# Side-chain substitutions in a minibinder against a DUF4174 domain-containing protein

A binder for this site on a DUF4174 domain-containing protein faced a mixed chemical problem. The target's helices presented aromatic and aliphatic side chains among polar ones, while a neighbouring loop offered acidic groups and exposed backbone. Covering such a surface means burying the oily parts while leaving the polar groups with partners or access to water.

The target sequence, which may be one domain of the protein: MKKLTILILLMSWPLVSLAKGPNCYTWPMNMTMVWMKNEKIVDIQDLDESKTKIMQLASEKIKKDLYTQIYHFVFYDKNGNSYEVITKSQASYEECSMSDVNKYLISKNQVHQ

The starting design, a helical minibinder of 82 residues: NQDIYDELFAEFREKVYAKTLAKGTQLSSSEIQKLWLDFKRKVKERLAERGKELSKEDEDRILHDFVMMVMAVADEMKAELQ

Modelled complex:
Amino acid sequence: MKKLTILILLMSWPLVSLAKGPNCYTWPMNMTMVWMKNEKIVDIQDLDESKTKIMQLASEKIKKDLYTQIYHFVFYDKNGNSYEVITKSQASYEECSMSDVNKYLISKNQVHQ
Amino acid sequence: NQDIYDELFAEFREKVYAKTLAKGTQLSSSEIQKLWLDFKRKVKERLAERGKELSKEDEDRILHDFVMMVMAVADEMKAELQ
Repeated sequence: MKKLTILILLMSWPLVSLAKGPNCYTWPMNMTMVWMKNEKIVDIQDLDESKTKIMQLASEKIKKDLYTQIYHFVFYDKNGNSYEVITKSQASYEECSMSDVNKYLISKNQVHQ
Repeated sequence: NQDIYDELFAEFREKVYAKTLAKGTQLSSSEIQKLWLDFKRKVKERLAERGKELSKEDEDRILHDFVMMVMAVADEMKAELQ
């Protein structure tokens, strides 16, 4: 009983500090799709956008209403291949597209057959 | 407010076409950012004339539509040049 109560309190502390700054995933997500097309990694016509997995890894305030944000995306094509990308961009509550988007292809997994 | 989005979308399609033609290939993310910020500024100005603000939901939707248009223009131009 007491050990379980302690665990619940510990698990809640990190969650309270998660969401800092604006939710601006759409800017880096769209720019990554453009980039993947331009780099001939995958064409947007071949993507199943409904399956895209999105996680904000970091959001660091660098001055009043300006945040550096790191996103993790997993894009899937219609054959089940996956494309894992890390992005870095800057955002404010007034403007998600405060900077260009740095993109880093982490993995490209091709599903056999 | 769809009339505002449609009118400005048509205007910016011509700008994207001209810029893509001059470049000879699809626009980069930094080139798209500049056009997007100009487009969004004009949308906000037109909405403000009606006493309205651009919602996040509309912003996310029109951003996606704008980006799709940029890529579609490049694809159309590639097909025409072949």

All structures and binding outcomes here were computed, and none was measured. Each variant was made from the best design so far and compared with it. Substitutions always refer to the binder.

## 1. Leu37 to Phe and Lys40 to Leu

Changing Leu37 to Phe and Lys40 to Leu, both in helix 2, gave a variant that scored below the starting design. Lys40 had formed a salt bridge with target Glu95, against which Leu37 rested. Both new side chains touched that glutamate, but neither could offset its charge. Losing the ion pair may have outweighed the hydrogen bonds gained elsewhere, although the two substitutions could not be judged separately.

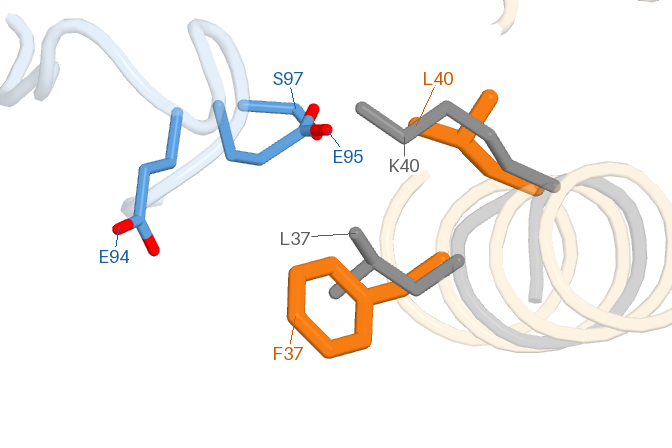
Leu37 to Phe and Lys40 to Leu, with old side chains in gray, new ones in orange, and target Glu94, Glu95 and Ser97 in blue. These views use one predicted model apiece and draw its polar contacts as dashes; the text goes by what most predictions agree on, which may be fewer bonds.

## 2. Lys40 to Tyr

Lys40 to Tyr was predicted to be harmful. The tyrosine lay against target Glu95 and hydrogen-bonded to the backbone of target Glu94, but the salt bridge disappeared, as did binder Leu37's contact with Glu95. Despite new hydrogen bonds, both variants lacking this lysine fared worse, suggesting that a positive charge suited the position.

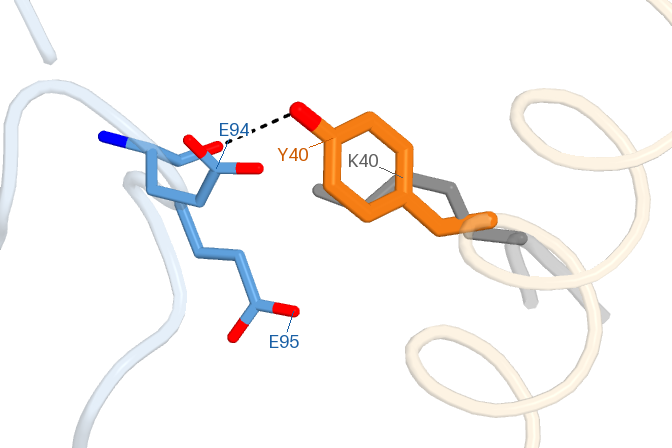
Lys40 to Tyr beside target Glu94 and Glu95.

## 3. Gln33 to Glu

With Gln33 changed to Glu in helix 2, the variant scored far below the starting design. The glutamine had leaned on target Trp27 and hydrogen-bonded to the backbone of target Ser97 and Ser99. With glutamate, the binder could not be placed reliably. Glutamate has a similar shape but no side-chain hydrogen-bond donor, and its charge was probably unwelcome near target Asp100.

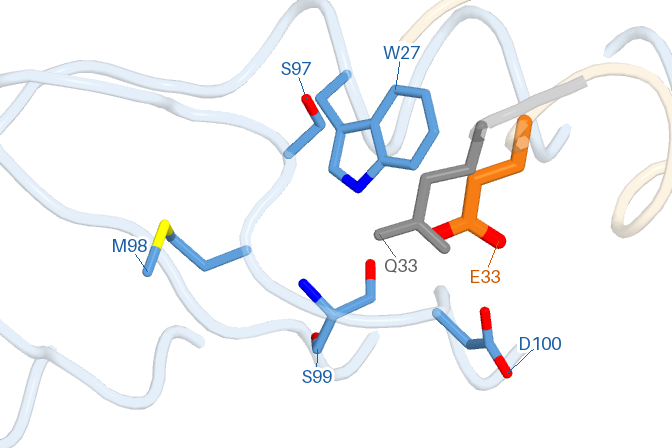
Gln33 to Glu near target Trp27 and Ser97 through Asp100.

## 4. His64 to Gln

In helix 3, His64 to Gln was predicted to be very harmful. The histidine had made a hydrogen bond to target Glu49, whereas the variant yielded no dependable model of the complex. Glutamine can also donate hydrogen bonds, so the shape of the ring or the exact placement of its donor may have mattered.

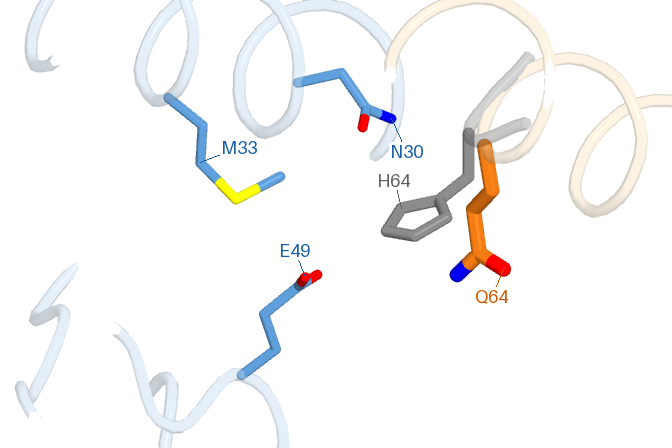
His64 to Gln, laid onto the earlier design's pose, with target Asn30, Met33 and Glu49.

## 5. Gln33 to Ile

Gln33 to Ile scored far below the starting design. The binding arrangement became uncertain, leaving no new contacts to interpret. Isoleucine could not have kept glutamine's side-chain hydrogen bonds, and because it branches close to the backbone, it may also have lacked the reach to lie along the target loop.

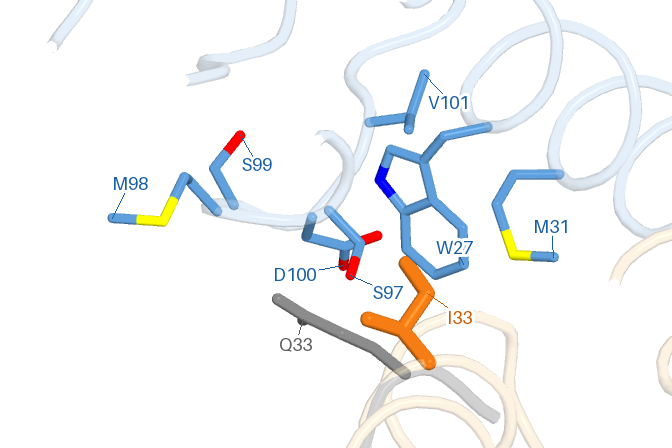
Gln33 to Ile, overlaid on the earlier design's pose, near target Trp27, Met31 and Ser97 through Val101.

## 6. Ser30 to His and Gln33 to Trp

Together, Ser30 to His and Gln33 to Trp in helix 2 were predicted to be strongly harmful. Position 30 only grazed target Asp100 with either side chain. The new tryptophan contacted target Trp27, Ser99 and Asp100 and kept a hydrogen bond to the Ser97 backbone.

Farther away, binder Leu37, Lys56 and Leu63 lost their respective contacts with target Glu95, Asn23 and Thr26. The bulky indole might have shifted the binder, but the histidine could not be cleared of blame.

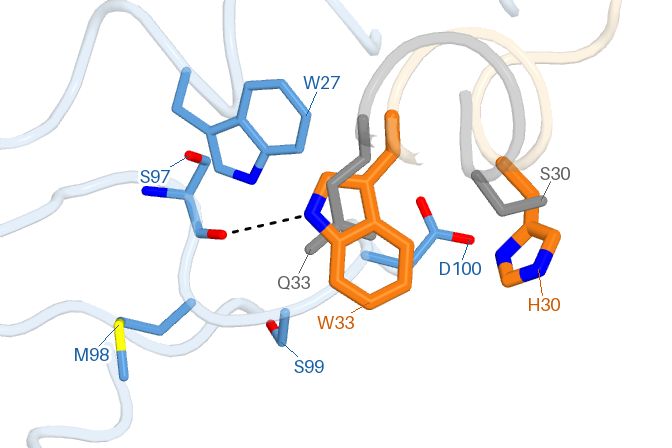
Ser30 to His and Gln33 to Trp, with target Trp27 and Ser97 through Asp100.

## 7. His64 to Tyr

The variant carrying His64 to Tyr scored far below the starting design. Tyrosine hydrogen-bonded to target Glu49 just as histidine had, so the contacts did not explain the drop. Keeping the same partner was evidently not enough to make the two side chains equivalent.

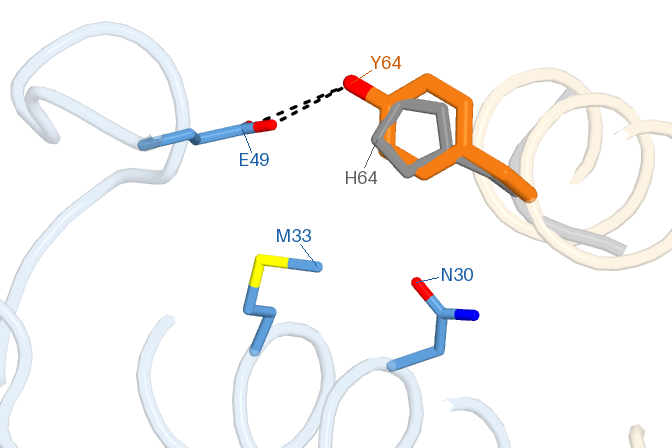
His64 to Tyr beside target Asn30, Met33 and Glu49.

## 8. His64 to Ser

For His64 to Ser, the prediction was severe harm. No trustworthy placement of the binder emerged, and serine was probably too short to reach target Glu49. An amide, a phenol and a small alcohol had now all fared badly here, which pointed to a need for histidine's particular geometry or chemistry.

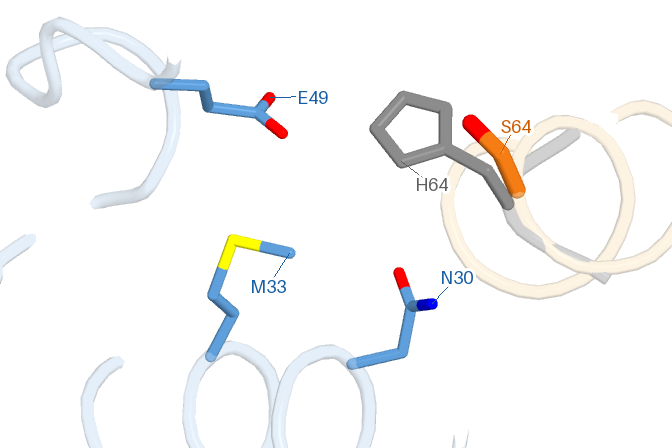
His64 to Ser, superimposed on the earlier design's pose, with target Asn30, Met33 and Glu49.

## 9. Gln33 to Arg

Gln33 to Arg scored above the starting design, and this variant became the best design so far. Arginine retained the contact with target Trp27 and extended its packing across target Ser99 and Asp100. Its hydrogen bonds went to the target backbone at Ser97 and Met98, where glutamine's had gone to Ser97 and Ser99.

The longer side chain, with its flat guanidinium tip, plausibly covered the loop more fully. Its charge was compatible with the acidic surroundings, although no salt bridge appeared.

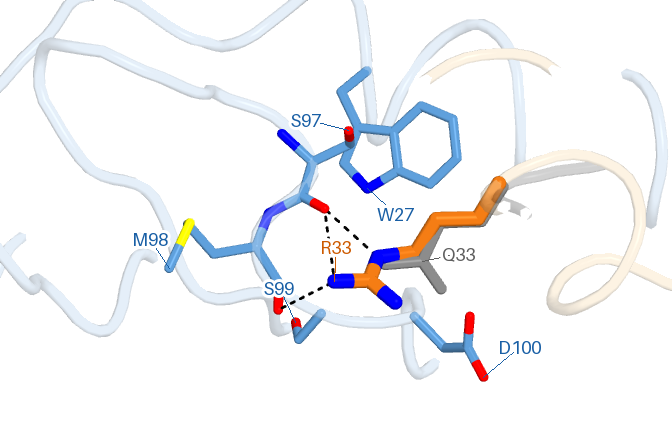
Gln33 to Arg alongside target Trp27 and Ser97 through Asp100.

## 10. Gln26 to Thr and Arg33 to Glu

Combining Gln26 to Thr with Arg33 to Glu was predicted to be very harmful relative to the arginine design. In the binder's loop, Gln26 had rested against target Asn38, which threonine scarcely reached. Glu33 still touched target Trp27 but gave up arginine's hold on the target loop and put a negative charge near Asp100. Binder Ile32 and Leu37 also lost contacts. Repulsion would fit the earlier glutamate result, though the threonine may have contributed.

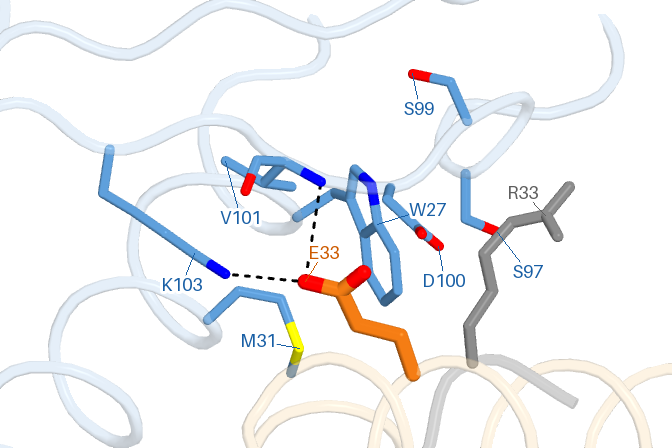
Arg33 to Glu among target residues including Trp27, Ser99, Asp100 and Lys103.

## 11. Arg33 to Val

Arg33 to Val scored far below the best design so far. The binder was modelled in a different arrangement, with valine against target Leu57, Ile70 and Ile86 in place of arginine's partners. This more likely reflected a loss of the original fit than a useful new site. Like isoleucine, valine branches early and has little reach.

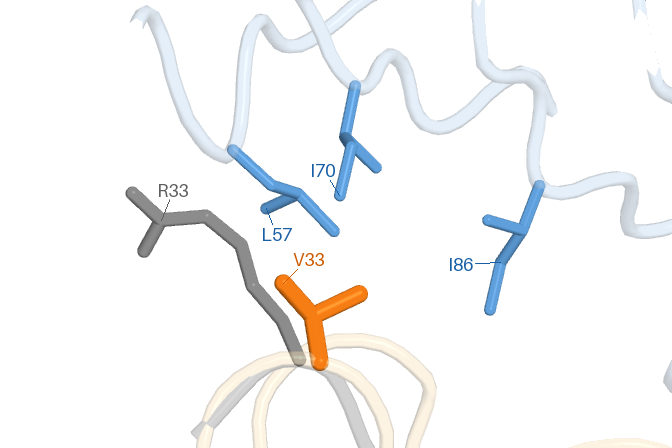
Arg33 to Val, with the old binder laid onto the new pose, near target Leu57, Ile70 and Ile86.

## 12. Asp60 to Gln and Met68 to Val

The helix 3 pair of Asp60 to Gln and Met68 to Val was predicted to be harmless, but brought no gain and was not kept. Gln60 stayed against target Thr26 without aspartate's hydrogen bond, and Val68 only brushed target Ile44, where methionine had packed. Binder Val67 gained a contact with target Val34. Either the original interactions mattered little, or gains and losses cancelled.

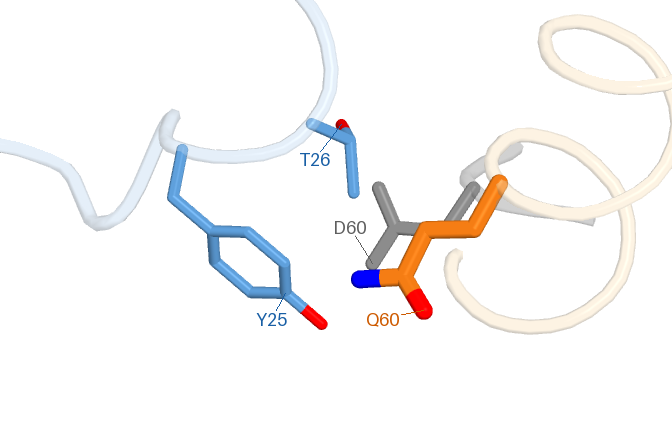
Asp60 to Gln next to target Tyr25 and Thr26.

## 13. Ile32 to Leu

Changing Ile32 to Leu in helix 2 produced a variant that scored far below the best design so far. Isoleucine had nestled against target Met31 and Val34, while leucine gave no convincing bound structure. These isomers are similarly hydrophobic, so the position of the branch probably determined how well they fitted.

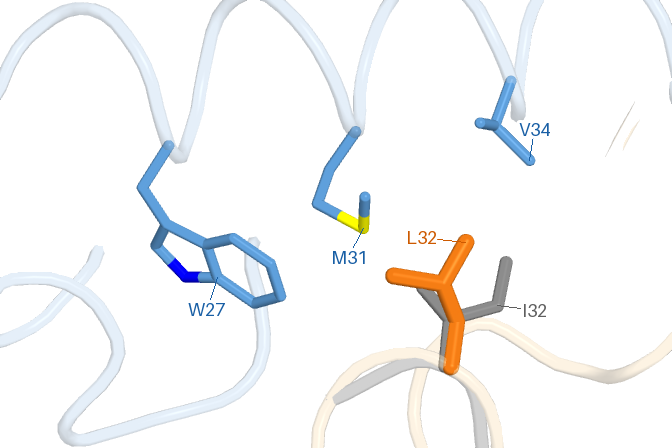
Ile32 to Leu, laid onto the earlier design's pose, with target Trp27, Met31 and Val34.

## 14. Phe9 to Leu

Phe9 to Leu, in helix 1, was predicted to be helpful and was carried forward alongside Arg33. Neither side chain made lasting contact with the target. At the interface, target Val34 exchanged its contact with binder Ile32 for one with binder Val67. The smaller residue may have let the binder's helices settle differently, but the contacts alone did not account for the gain.

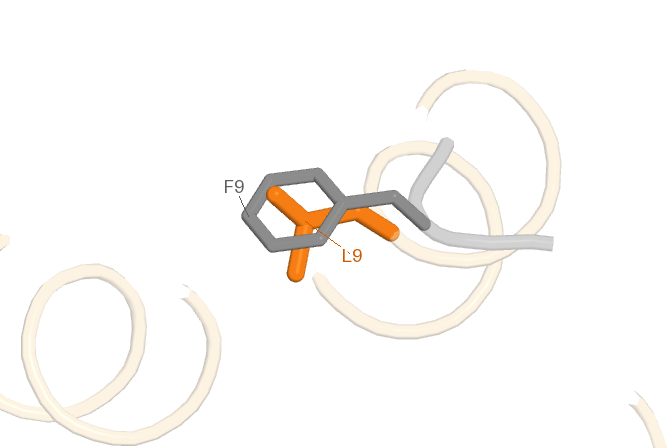
Phe9 to Leu, with no target residue close enough to be drawn.

## 15. Thr25 to Gly and Met77 to Val

Thr25 to Gly, in a loop, and Met77 to Val, in helix 3, together scored above the best design so far, and both were kept. Neither position engaged the target steadily before or after, and binder Ser29 lost a hydrogen bond to target Lys103. Glycine may have eased the turn, or valine may have altered the binder's own packing. Neither substitution was tested alone, so neither could be given the credit.

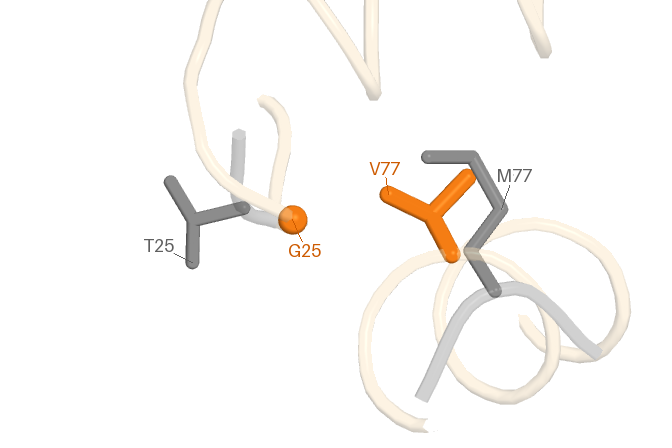
Thr25 to Gly and Met77 to Val, with no target residue near enough to show.

## 16. Arg33 to Phe

Arg33 to Phe scored about level with the best design so far, so arginine stayed. The ring covered target Trp27, Ser97, Ser99 and Asp100 without arginine's hydrogen bonds to the backbone. Elsewhere, the backbone of binder Leu27 gained a hydrogen bond to target Asn38, binder Ser29 gained bonds to target Asp100 and Lys103, and binder Leu37 parted from target Glu95.

Positive charge therefore seemed dispensable at position 33. Broad, flat packing, perhaps aided by the new bonds elsewhere, appeared to serve equally well.

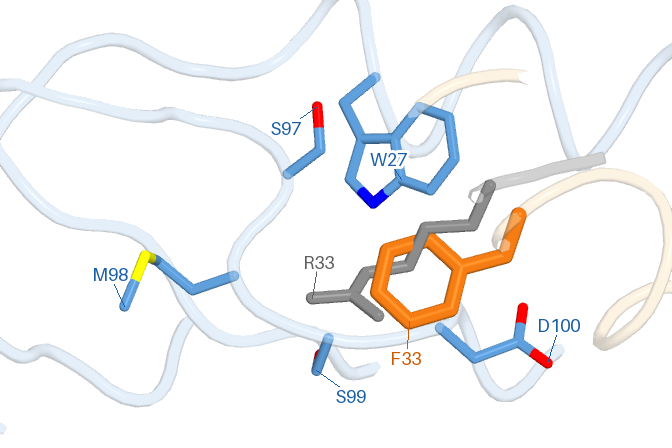
Arg33 to Phe facing target Trp27 and Ser97 through Asp100.

## 17. Val67 to Trp

Val67 to Trp, in helix 3, was predicted to be highly harmful. Valine had sat against target Asn30 and Val34. Tryptophan kept both partners and added target Met31, but binder Trp36 lost its contact with target Trp27. The large ring probably crowded the space between the helices, disturbing more than it added.

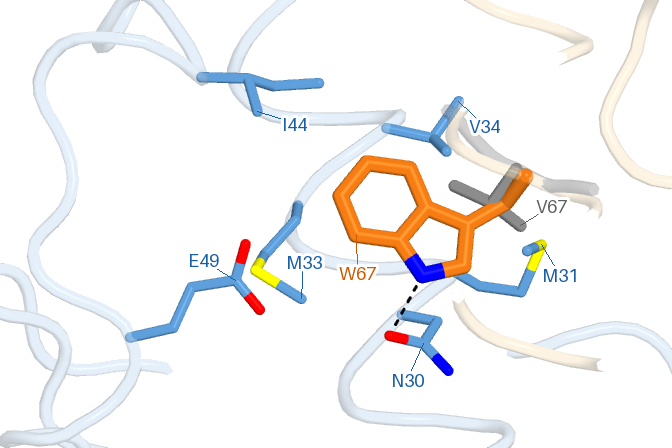
Val67 to Trp amid target residues including Asn30, Met31 and Val34.

## 18. Arg33 to Tyr

Arg33 to Tyr was predicted to be harmless, with no clear advantage, and was not adopted. Tyrosine covered the same target residues as phenylalanine, with the same changes elsewhere, and also hydrogen-bonded to the target backbone at Ser97, Met98 and Ser99. Since both rings roughly matched arginine, those bonds apparently added little, perhaps because they replaced bonds to water.

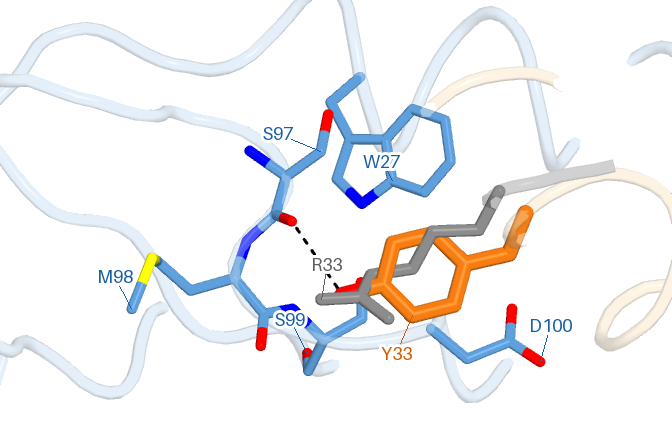
Arg33 to Tyr beside target Trp27 and Ser97 through Asp100.

## What this target wants from a binder

The best design overall was variant 15, which scored far above the start. It carried Phe9 to Leu, Thr25 to Gly, Gln33 to Arg and Met77 to Val, and its interface was predicted with confidence.

Its sequence: NQDIYDELLAEFREKVYAKTLAKGGQLSSSEIRKLWLDFKRKVKERLAERGKELSKEDEDRILHDFVMMVMAVADEVKAELQ

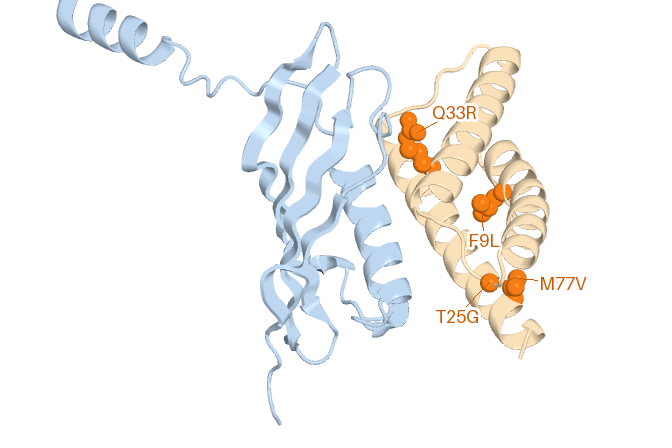
The final complex, with the target in pale blue, the binder in pale orange, and side chains that differ from the start as orange spheres.

Helices 2 and 3 carried most of the modelled interface. At binder position 33, the predictions favored a side chain with reach and a flat end that could span target Trp27, Ser99 and Asp100: arginine, or about equally phenylalanine or tyrosine. They also favored Ile32 against target Met31, His64 paired with target Glu49, a positive Lys40 opposite target Glu95, and a compact Val67 against target Asn30 and Val34.

Binder Trp36 lay against target Trp27, binder Met71 covered target Val34, Lys37 and Ile44, and binder Asp75 formed a salt bridge with that lysine, but these positions were never varied. Away from the interface, Leu9 was favored, as were Gly25 and Val77 together.

The predictions argued against an acidic or early-branching residue at binder position 33, against tryptophan there combined with His30, and against removing the charge at position 40 or placing a bulky ring at 67. They also warned against trusting chemical resemblance, since even leucine for Ile32 and glutamine for His64 were predicted to be very harmful.